Notes on binder design against a cation transporter

The target is a cation transporter from Candidatus Woesearchaeota archaeon, possibly just one domain of it.

Target sequence: MKKVNIKIKGMHCPSCEILIQDILEETEGVKKAKVSLKTNSAEIEFDEKEVQLDYLKSLIRQEGYKIE

Starting binder, an antibody Fv numbered sequentially along each chain (H: heavy, L: light): VH: EVQLVESGAEVKKPGASVKVSCKASGYDFTSKSIHWVRQAPGQRLEWMGWIYPDDGRTKYSQKFQDRVTITRDTSASTAYMELSSLRSEDTAIYYCARFSRGYSPSSGGGGSSYTSYWGQGTLVTVSS VL: QSALTQPASVSGSPGQSITISCTGTSSEVGLSIYISWFQQHPGKAPKLMLYDVYNRPSGVSSRFSGSKSGNTASLTISGLQAEDEADYYCSSLDAILGRVFGGGTKLTVL

This is the structural model for those sequences.
Amino acid sequence: MKKVNIKIKGMHCPSCEILIQDILEETEGVKKAKVSLKTNSAEIEFDEKEVQLDYLKSLIRQEGYKIE
Amino acid sequence: EVQLVESGAEVKKPGASVKVSCKASGYDFTSKSIHWVRQAPGQRLEWMGWIYPDDGRTKYSQKFQDRVTITRDTSASTAYMELSSLRSEDTAIYYCARFSRGYSPSSGGGGSSYTSYWGQGTLVTVSS
Amino acid sequence: QSALTQPASVSGSPGQSITISCTGTSSEVGLSIYISWFQQHPGKAPKLMLYDVYNRPSGVSSRFSGSKSGNTASLTISGLQAEDEADYYCSSLDAILGRVFGGGTKLTVL
């Protein structure tokens, strides 16, 4: 299990936090995800053997966010 | 192999409650949400809600939030859906389901994957 | 709770192509990338045929394809076969409403 904090920009609605959080958590290898407009971040706990960080970042980008 | 096995059919009277179980196997039960979806005869699928078994968080559809309670027992790898104050229009097949998103660079479909797993469905009949 | 709009029924002959539409709001369809399609034969649980608008799960025939334009998503089945006769449901993930299903379309293969 690895835990990362990803800074994100361009989050455009509060409801989108919950949607992207749900999409991350339905991904195989992801244990928990918290996405917050308040902190401009996504905190993700995942198993590196099941899923790659780059893929999780791609899911965030699909929602129109930028990753720093 | 991922499997979801639901409890058997039930007959209830109006005003009663029903609790349907969904036993999961073949994966880490705590790591993925279990969804509940019902289908009345000849009607569309209706999403009722989900539970995240690791911490017990739930989300309920607006239609059912006042009558549905979704719970789990992690030691039994089992989720439960309880619907109270039953009416005749609650007669339906109740499914549990799991949705899984993945990625493998060597897989087809551009490397992404998405899979649904469904229980066999539980018929709940509400009649006077 | 909103429902995605589908035609009640569609029919085609073996070997032909058919298209089933799924229309919703901009939040349900137009701006959403989480459009799925399920096939359901009588007495069976739904089976996922398409996800994220265009993608096929492993084991689903390339005869099934998806598209989206504006607030309408579409499922196209080419080379119709008798076993394609079933009910078809579109679904989307909405940030507020959760998972939303269409009313279903009965496909008859004549």
């Amino acid at each position: 299990m690895k835990k990362v904090n990803i800074k994100i920009k361009g989050m455009h609605c509060p409801s989108c936090e919950i949607l992207i959080q749900d999409i991350l958590e339905e991904t195989e290898g992801v244990k928990k995800a918290k996405v917050s407009l308040k902190t401009n971040s996504a905190e993700i706990e995942f198993d590196e053997k099941e899923v790659q960080l780059d893929y999780l970042k791609s899911l965030i980008r699909q929602e129109g966010y930028k990753i720093e | 192999e991922v499997q979801l096995v639901e409890s058997g059919a039930e007959v209830k009277k109006p005003g009663a409650s029903v609790k349907v179980s969904c036993k999961a196997s073949g994966y880490d039960f705590t790591s993925k949400s279990i969804h509940w979806v019902r289908q009345a005869p000849g009607q569309r699928l209706e999403w009722m809600g989900w539970i995240y078994p690791d911490d017990g968080r739930t989300k309920y559809s607006q239609k059912f939030q006042d009558r549905v309670t979704i719970t789990r027992d992690t030691s039994a790898s089992t989720a439960y859906m309880e619907l109270s104050s039953l009416r005749s229009e609650d007669t339906a097949i109740y499914y549990c389901a799991r949705f899984s998103r993945g990625y493998s660079p060597s897989s087809g479909g551009g490397g992404s994957s998405y899979t649904s797993y469904w229980g066999q469905g539980t018929l709940v009949t509400v009649s006077s | 709770q909103s429902a995605l709009t589908q035609p009640a029924s569609v029919s085609g002959s073996p070997g032909q192509s058919i298209t089933i539409s799924c229309t919703g709001t901009s939040s349900e369809v137009g701006l959403s990338i989480y459009i799925s399609w399920f096939q359901q034969h009588p007495g069976k649980a739904p089976k996922l045929m398409l996800y994220d608008v265009y993608n096929r799960p492993s084991g689903v025939s390339s005869r099934f394809s998806g598209s989206k334009s504006g607030n309408t998503a579409s499922l196209t089945i080419s080379g119709l076969q008798a076993e394609d006769e079933a009910d078809y449901y579109c679904s989307s993930l909405d940030a507020i409403l959760g998972r939303v299903f269409g009313g279903g379309t009965k496909l008859t293969v004549l």

Every structure here is a computed model, and every binding outcome is a prediction read from such models, not a measurement.

Trial 1. If H:S31G, H:R98N and H:S100G are introduced together into the starting binder, our first working design, binding to the target is predicted to weaken. In CDR-H3, H:R98 forms a salt bridge with the target's E28, and H:S100 hydrogen-bonds to and packs against the same residue. After the swaps, H:N98 has no steady contact and H:G100 only brushes E26 and E28. H:S31, in CDR-H1, is marginal before and after. The likely reason is that asparagine has no charge to offer E28, though the three swaps can't be separated. The starting design stays the working design.

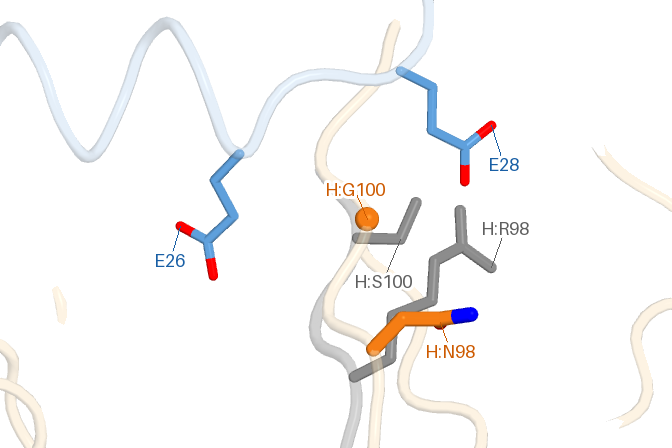
Close-up of H:S100G and H:R98N near the target's E26 and E28, with the old side chains gray, the new ones orange and the target's residues blue. Dashes in these pictures mark polar contacts in a single prediction; some don't hold up in repeat predictions, and the text doesn't count them.

Trial 2. Predicted binding verdict, H:K32R, H:D54E, H:D55Y and L:A95W in the binder: much worse. H:K32, in CDR-H1, hydrogen-bonds to the backbone of the target's E25, T27 and V30. H:R32 gives that up for salt bridges with E28 and E50. In CDR-H2, H:E54 keeps the salt bridges of H:D54 with K31 and K32, but H:Y55 only packs on K32, where H:D55 made a salt bridge. In CDR-L3, L:W95 still packs on S15 but loses L19. One plausible cost is the missing negative charge at H:55, since tyrosine can't pair with a lysine as aspartate does. The working design is unchanged.

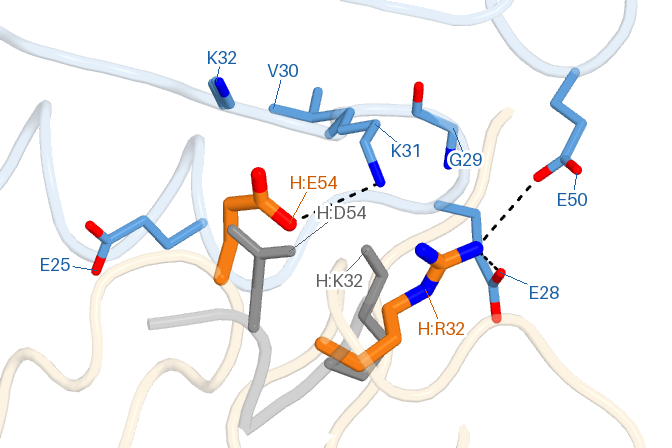
Close-up of H:K32R and H:D54E beside target residues including E25, E28, K31, K32 and E50.

Trial 3. H:D54L, H:R98F and H:S100Y together appear detrimental to predicted binding. H:L54 packs on the target's K31 and K32 but no longer forms salt bridges with them. H:F98 loses the salt bridge with E28 and finds no steady contact, while H:Y100 still packs on E28 without the hydrogen bond. A fair inference is that uncharged side chains at H:54 and H:98 waste the charges the target presents there. The working design stands.

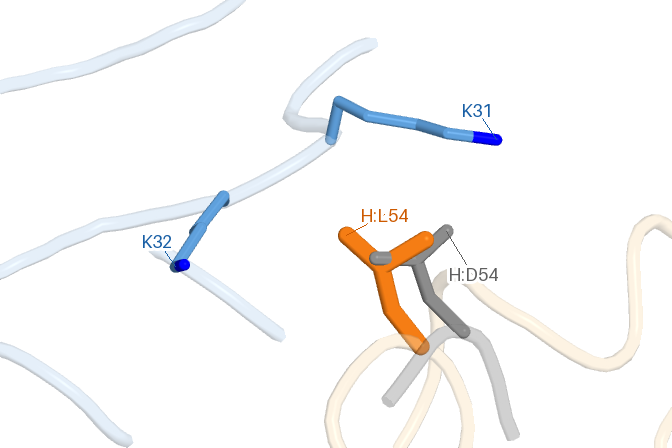
Close-up of H:D54L beside the target's K31 and K32.

Trial 4. If H:G102H, H:Y114W, L:A95P and L:I96V are introduced into the binder, binding to the target is predicted to stay about the same. L:P95 packs on the target's S15 and L19 just as alanine did, and L:V96 brushes S15 as isoleucine did. In CDR-H3, H:H102 now packs on E28, and H:W114 hydrogen-bonds to E26, where tyrosine packed. Against that, the neighbouring H:R101 loses its salt bridge with E26. Gains and losses may simply cancel. With no predicted advantage, the swaps are not carried forward.

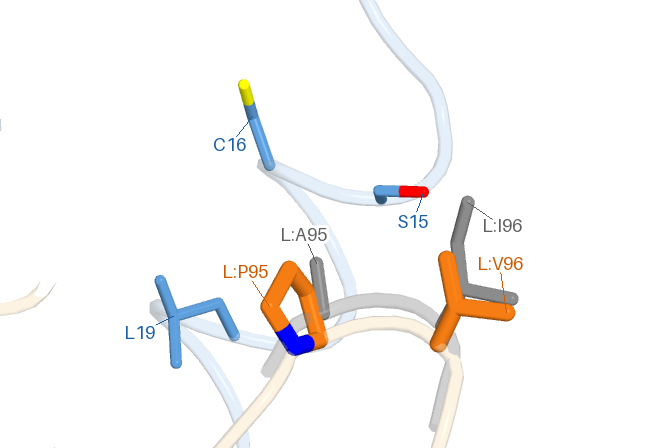
Close-up of L:A95P and L:I96V beside the target's S15, C16 and L19.

Trial 5. Predicted binding verdict, H:Y52W, H:R98E and L:Y34L in the binder: far worse. The model no longer settles on a trustworthy arrangement, so there are no new contacts to interpret. What was at stake is clear: H:Y52 in CDR-H2 hydrogen-bonds to the backbone of the target's K31, H:R98 pairs with E28, and L:Y34 in CDR-L1 packs on L19, I23 and E63 and hydrogen-bonds to E63. The swap at H:98 probably hurts, because glutamate would bring a negative charge to a negative residue. The working design is kept.

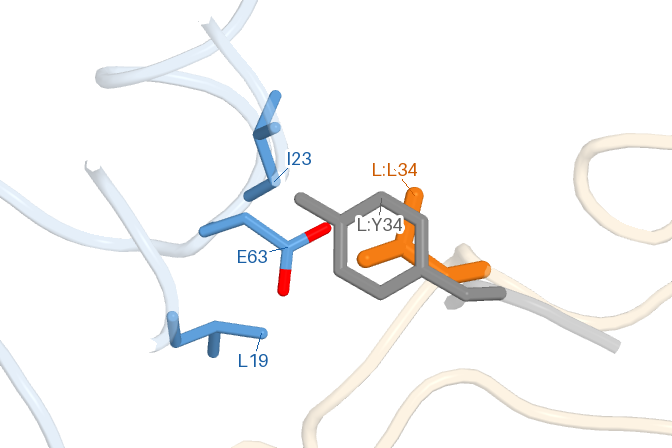
Close-up of L:Y34L beside the target's L19, I23 and E63.

Trial 6. H:Y52Q, L:I33R and L:P57A together appear beneficial to predicted binding. In CDR-L1, L:I33 only packs on the target's Q62. L:R33 keeps that packing, adds a hydrogen bond to the Q62 backbone and forms a salt bridge with E63. H:Q52 trades the hydrogen bond to the K31 backbone for one to E25. L:57, in CDR-L2, touches nothing steadily either way. The new positive charge facing E63 is a likely contributor, though not an isolated one. All three swaps enter the working design.

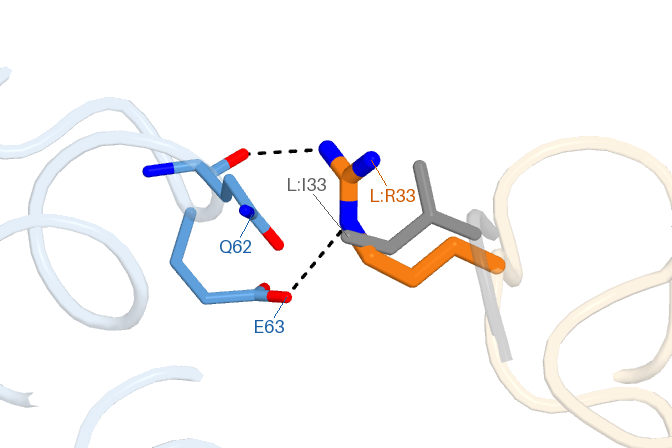
Close-up of L:I33R beside the target's Q62 and E63.

Trial 7. If H:G56A, L:G30R, L:S32K and L:V53A are introduced into the binder, binding to the target is predicted to improve. Yet none of the four new residues makes a steady contact: L:R30, in CDR-L1, merely brushes the target's C16. Elsewhere, H:K59 gains a salt bridge with D22, while L:L93 and L:I96 lose some packing. These contacts don't really explain the gain, and it is best left unexplained. All four swaps join the working design.

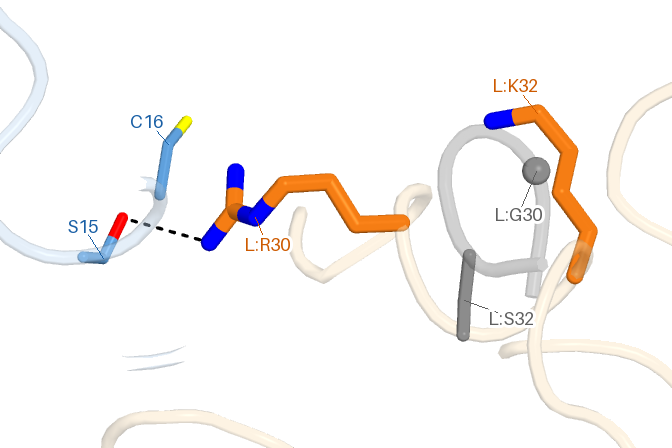
Close-up of L:G30R and L:S32K near the target's S15 and C16, with the old binder laid onto the new pose.

Trial 8. Predicted binding verdict, H:Q52Y, H:D54A, H:R101D and H:G102L in the binder: far worse. Again no reliable arrangement emerges. Before the swaps, H:R101 in CDR-H3 forms a salt bridge with the target's E26, packs on I23 and L59, and shares backbone hydrogen bonds with E26 and E28. H:Q52 hydrogen-bonds to E25, while H:D54 and H:G102 make only light contact. The charge reversal at H:101 is a reasonable suspect, since aspartate would face glutamate. The working design doesn't change.

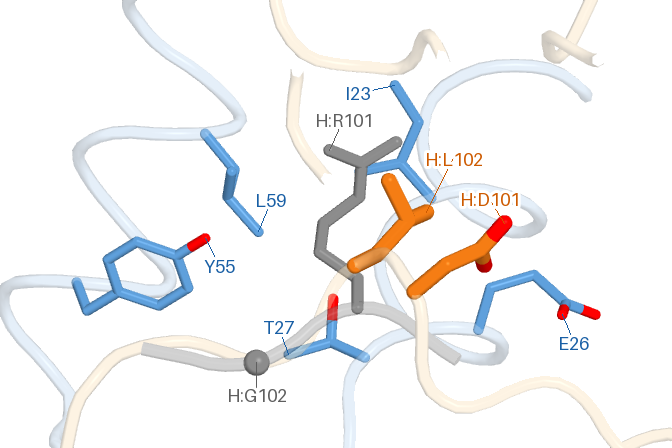
Close-up of H:R101D and H:G102L near the target's I23, E26, T27, Y55 and L59.

Trial 9. H:W50Y, H:P105S, H:Y114F and L:R33K together appear detrimental to predicted binding. H:Y50 actually gains a hydrogen bond and packing at the target's D22, and L:K33 keeps its salt bridge with E63, losing only the packing on Q62. The losses lie in CDR-H3: H:S105 no longer packs on Q52, and H:F114 only brushes E26, to which tyrosine hydrogen-bonded. Phenylalanine lacks the hydroxyl, which may be part of the cost. The working design stays as it was.

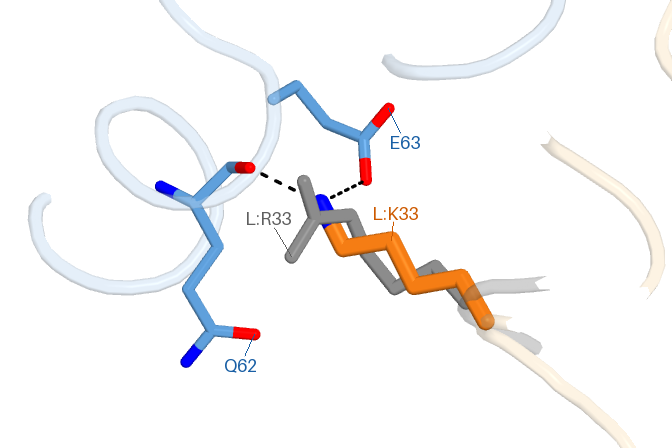
Close-up of L:R33K beside the target's Q62 and E63.

Trial 10. If H:S33A, H:G102R, L:E28D and L:L93R are introduced into the binder, binding to the target is predicted to improve. In CDR-L3, L:L93 makes only light contact. L:R93 packs on the target's L19 and I23 and forms a salt bridge with E26. H:R102 packs on the target's E28, whereas H:A33 and L:D28 reach nothing steadily. H:R101 loses its own salt bridge with E26. Arginine plausibly suits L:93 because its long chain can pack while its charge pairs with glutamate. The four swaps become part of the working design.

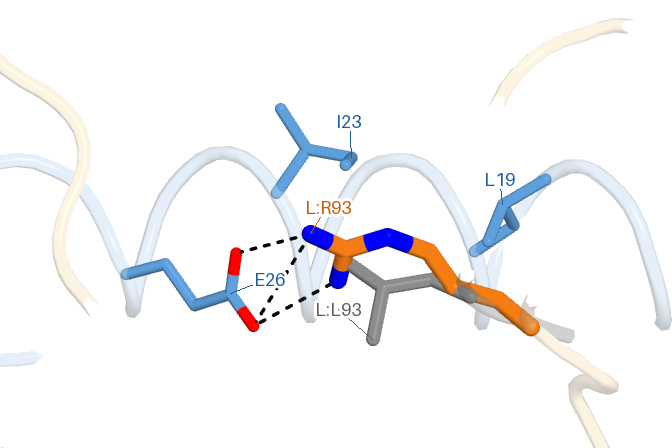
Close-up of L:L93R beside the target's L19, I23 and E26.

Trial 11. Predicted binding verdict, H:D55L, H:R57W, H:Y103W and L:R30V in the binder: far worse. The pose shifts. H:D55 loses its salt bridge with the target's K32, H:R57 its salt bridge with E25, and L:R30 its hydrogen bond to S15. H:W103 packs more broadly, on E50, V51, Q52 and Y55. That extra packing apparently doesn't make up for exchanging charged side chains for hydrophobic ones. The working design remains in place.

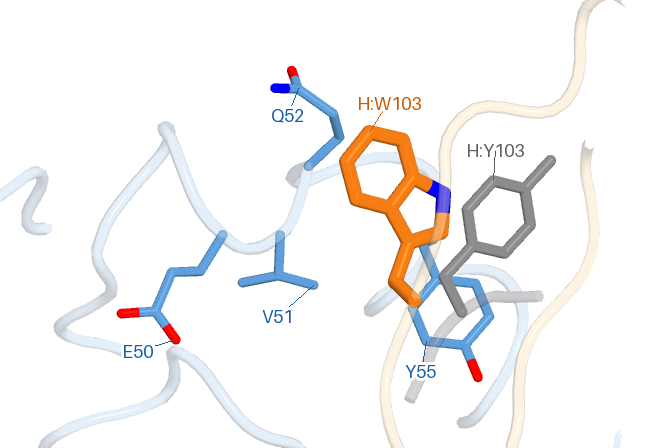
Close-up of H:Y103W beside the target's E50, V51, Q52 and Y55.

Trial 12. H:D55Q, H:R57Y, H:F99Q and L:R93Y together appear strongly detrimental to predicted binding. No dependable pose is found. The working design has H:D55 paired with the target's K32, H:R57 with E25 and L:R93 with E26, while H:F99 barely reaches E26. Three of the four swaps remove a charge that had an opposite partner, which probably matters, though no single one can be blamed. Nothing is carried forward.

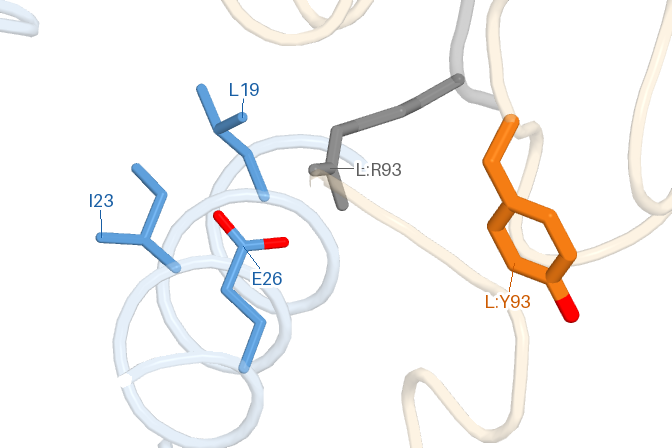
Close-up of L:R93Y beside the target's L19, I23 and E26.

Trial 13. If H:Q52H, H:F99G and L:R93D are introduced into the binder, binding to the target is predicted to weaken greatly. The modelled pose is a different one, and none of the three new residues holds a steady contact. Gone are the hydrogen bond from H:Q52 to the target's E25 and the packing and salt bridge of L:R93. Aspartate at L:93 reverses the charge that suited E26, a likely part of the problem. The working design is retained.

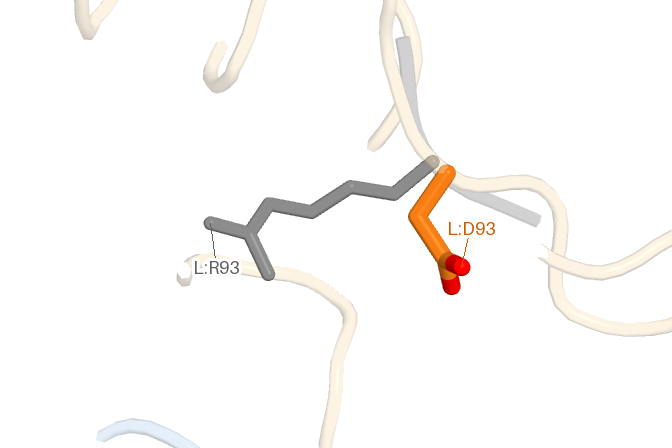
Close-up of L:R93D, with the old binder laid onto the new pose and no target residue close enough to be drawn.

Trial 14. Predicted binding verdict, H:Y103S, H:S112V, L:Y34E and L:R93E in the binder: far worse. H:S103 and H:V112 both pack on the target's Y55, but the hydrogen bond from H:S112 to Y55 is lost. On the light chain, L:E34 sits close to E63 and L:E93 close to E26. Negative beside negative, twice over, is the likeliest reason. The working design holds.

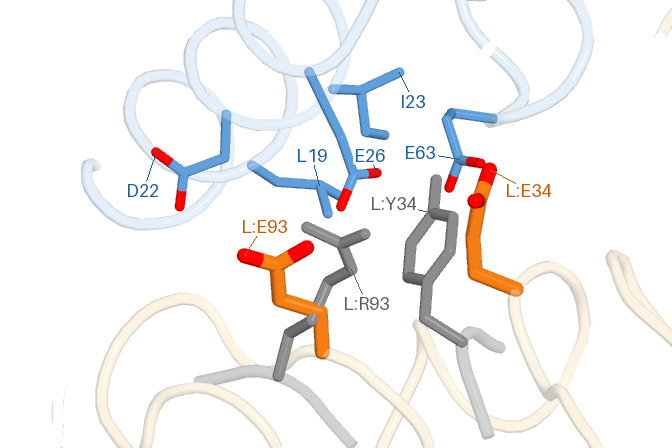
Close-up of L:R93E and L:Y34E near the target's L19, D22, I23, E26 and E63.

Trial 15. H:R98K, H:S100P, H:Y103K and H:Y114G together appear detrimental to predicted binding. The pose shifts, and H:K98, H:P100 and H:G114 all lack steady contacts, while H:K103 only brushes the target's E28 and Y55. H:R101 packs more, but H:K32 loses hydrogen bonds to the backbone of E25 and T27. Lysine keeps the positive charge at H:98 yet doesn't hold E28 here, so charge alone may not be enough. The working design is not altered.

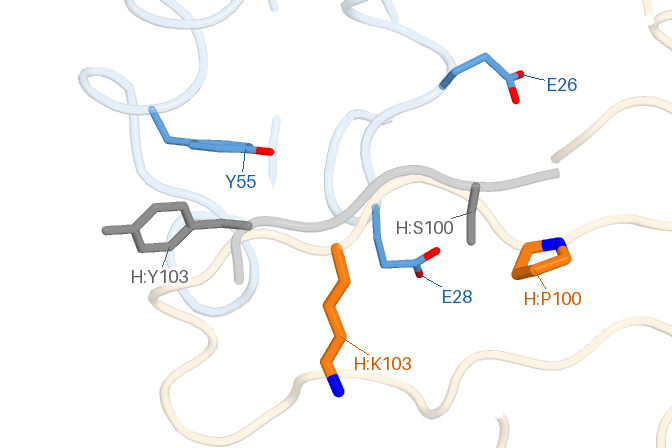
Close-up of H:S100P and H:Y103K near the target's E26, E28 and Y55.

Trial 16. If H:K32F, H:R98G, H:Y114K and L:R33H are introduced into the binder, binding to the target is predicted to weaken greatly. H:K114 gains a salt bridge with the target's E26, and L:H33 still hydrogen-bonds to E63. But H:F32 and H:G98 have no steady contact, so the backbone hydrogen bonds to E25, T27 and V30 and the salt bridge with E28 disappear. Phenylalanine has no polar group to replace lysine's, a probable share of the loss. The working design is unaffected.

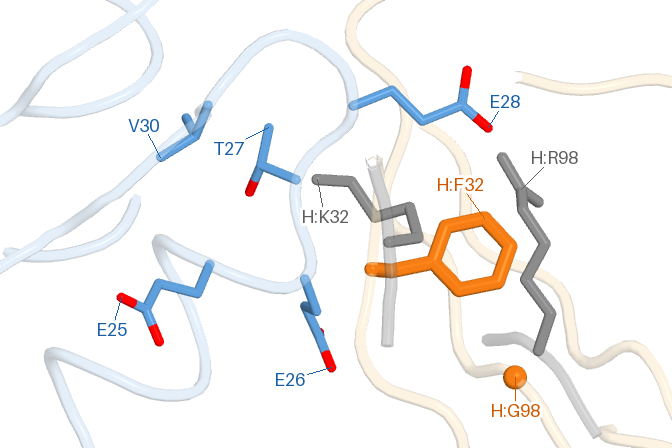
Close-up of H:K32F and H:R98G near the target's E25, E26, T27, E28 and V30.

Trial 17. Predicted binding verdict, H:S31V, H:F99N, H:Y114N and L:Y34T in the binder: far worse. L:T34 only brushes the target's I23 and E63, where tyrosine packed and hydrogen-bonded. H:V31 and H:N99 make light contacts, H:N114 none, and L:R33 loses its salt bridge with E63. Threonine is smaller and has no aromatic ring, which probably leaves the L:34 site poorly filled. These swaps are not kept.

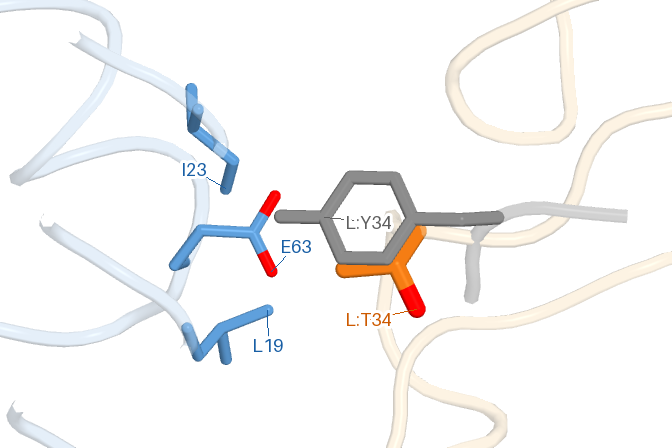
Close-up of L:Y34T beside the target's L19, I23 and E63.

The best design overall is the one that came out of Trial 10, predicted to bind far better than the start, with a confidently modelled interface.

Final binder: VH: EVQLVESGAEVKKPGASVKVSCKASGYDFTSKAIHWVRQAPGQRLEWMGWIQPDDARTKYSQKFQDRVTITRDTSASTAYMELSSLRSEDTAIYYCARFSRRYSPSSGGGGSSYTSYWGQGTLVTVSS VL: QSALTQPASVSGSPGQSITISCTGTSSDVRLKRYISWFQQHPGKAPKLMLYDAYNRASGVSSRFSGSKSGNTASLTISGLQAEDEADYYCSSRDAILGRVFGGGTKLTVL

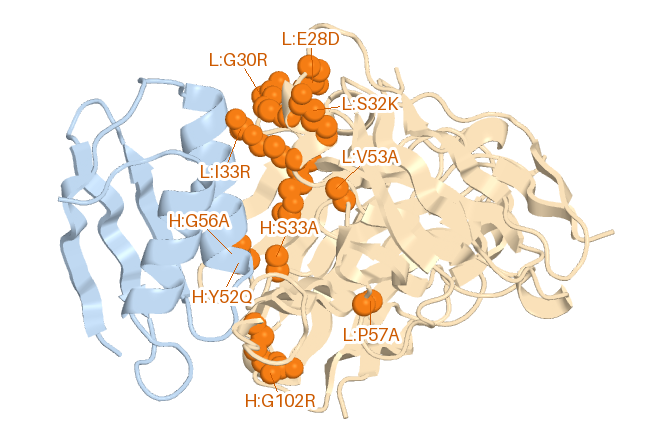
The whole final complex, with the target pale blue, the binder pale orange and the side chains that differ from the start shown as orange spheres.

What does this target want from a binder? The predictions favor matching its charges. Its glutamates call for positive side chains: arginine at H:57 for E25, H:98 for E28, L:33 for E63 and L:93 for E26. Its lysines K31 and K32 call for negative ones, with aspartate at H:54 and H:55. Keep lysine at H:32 for the backbone hydrogen bonds, serine at H:100 for E28, and tyrosine at L:34, which both packs and hydrogen-bonds. H:R101 also looks worth keeping, though only one replacement was tried. Avoid acidic residues facing the glutamates, and avoid trading paired charges for neutral or greasy side chains. L:95 seems more forgiving, since proline there sat in a set predicted to be neutral. Because swaps were always tested in groups, treat each position's role as a well-supported guess, not a proven effect.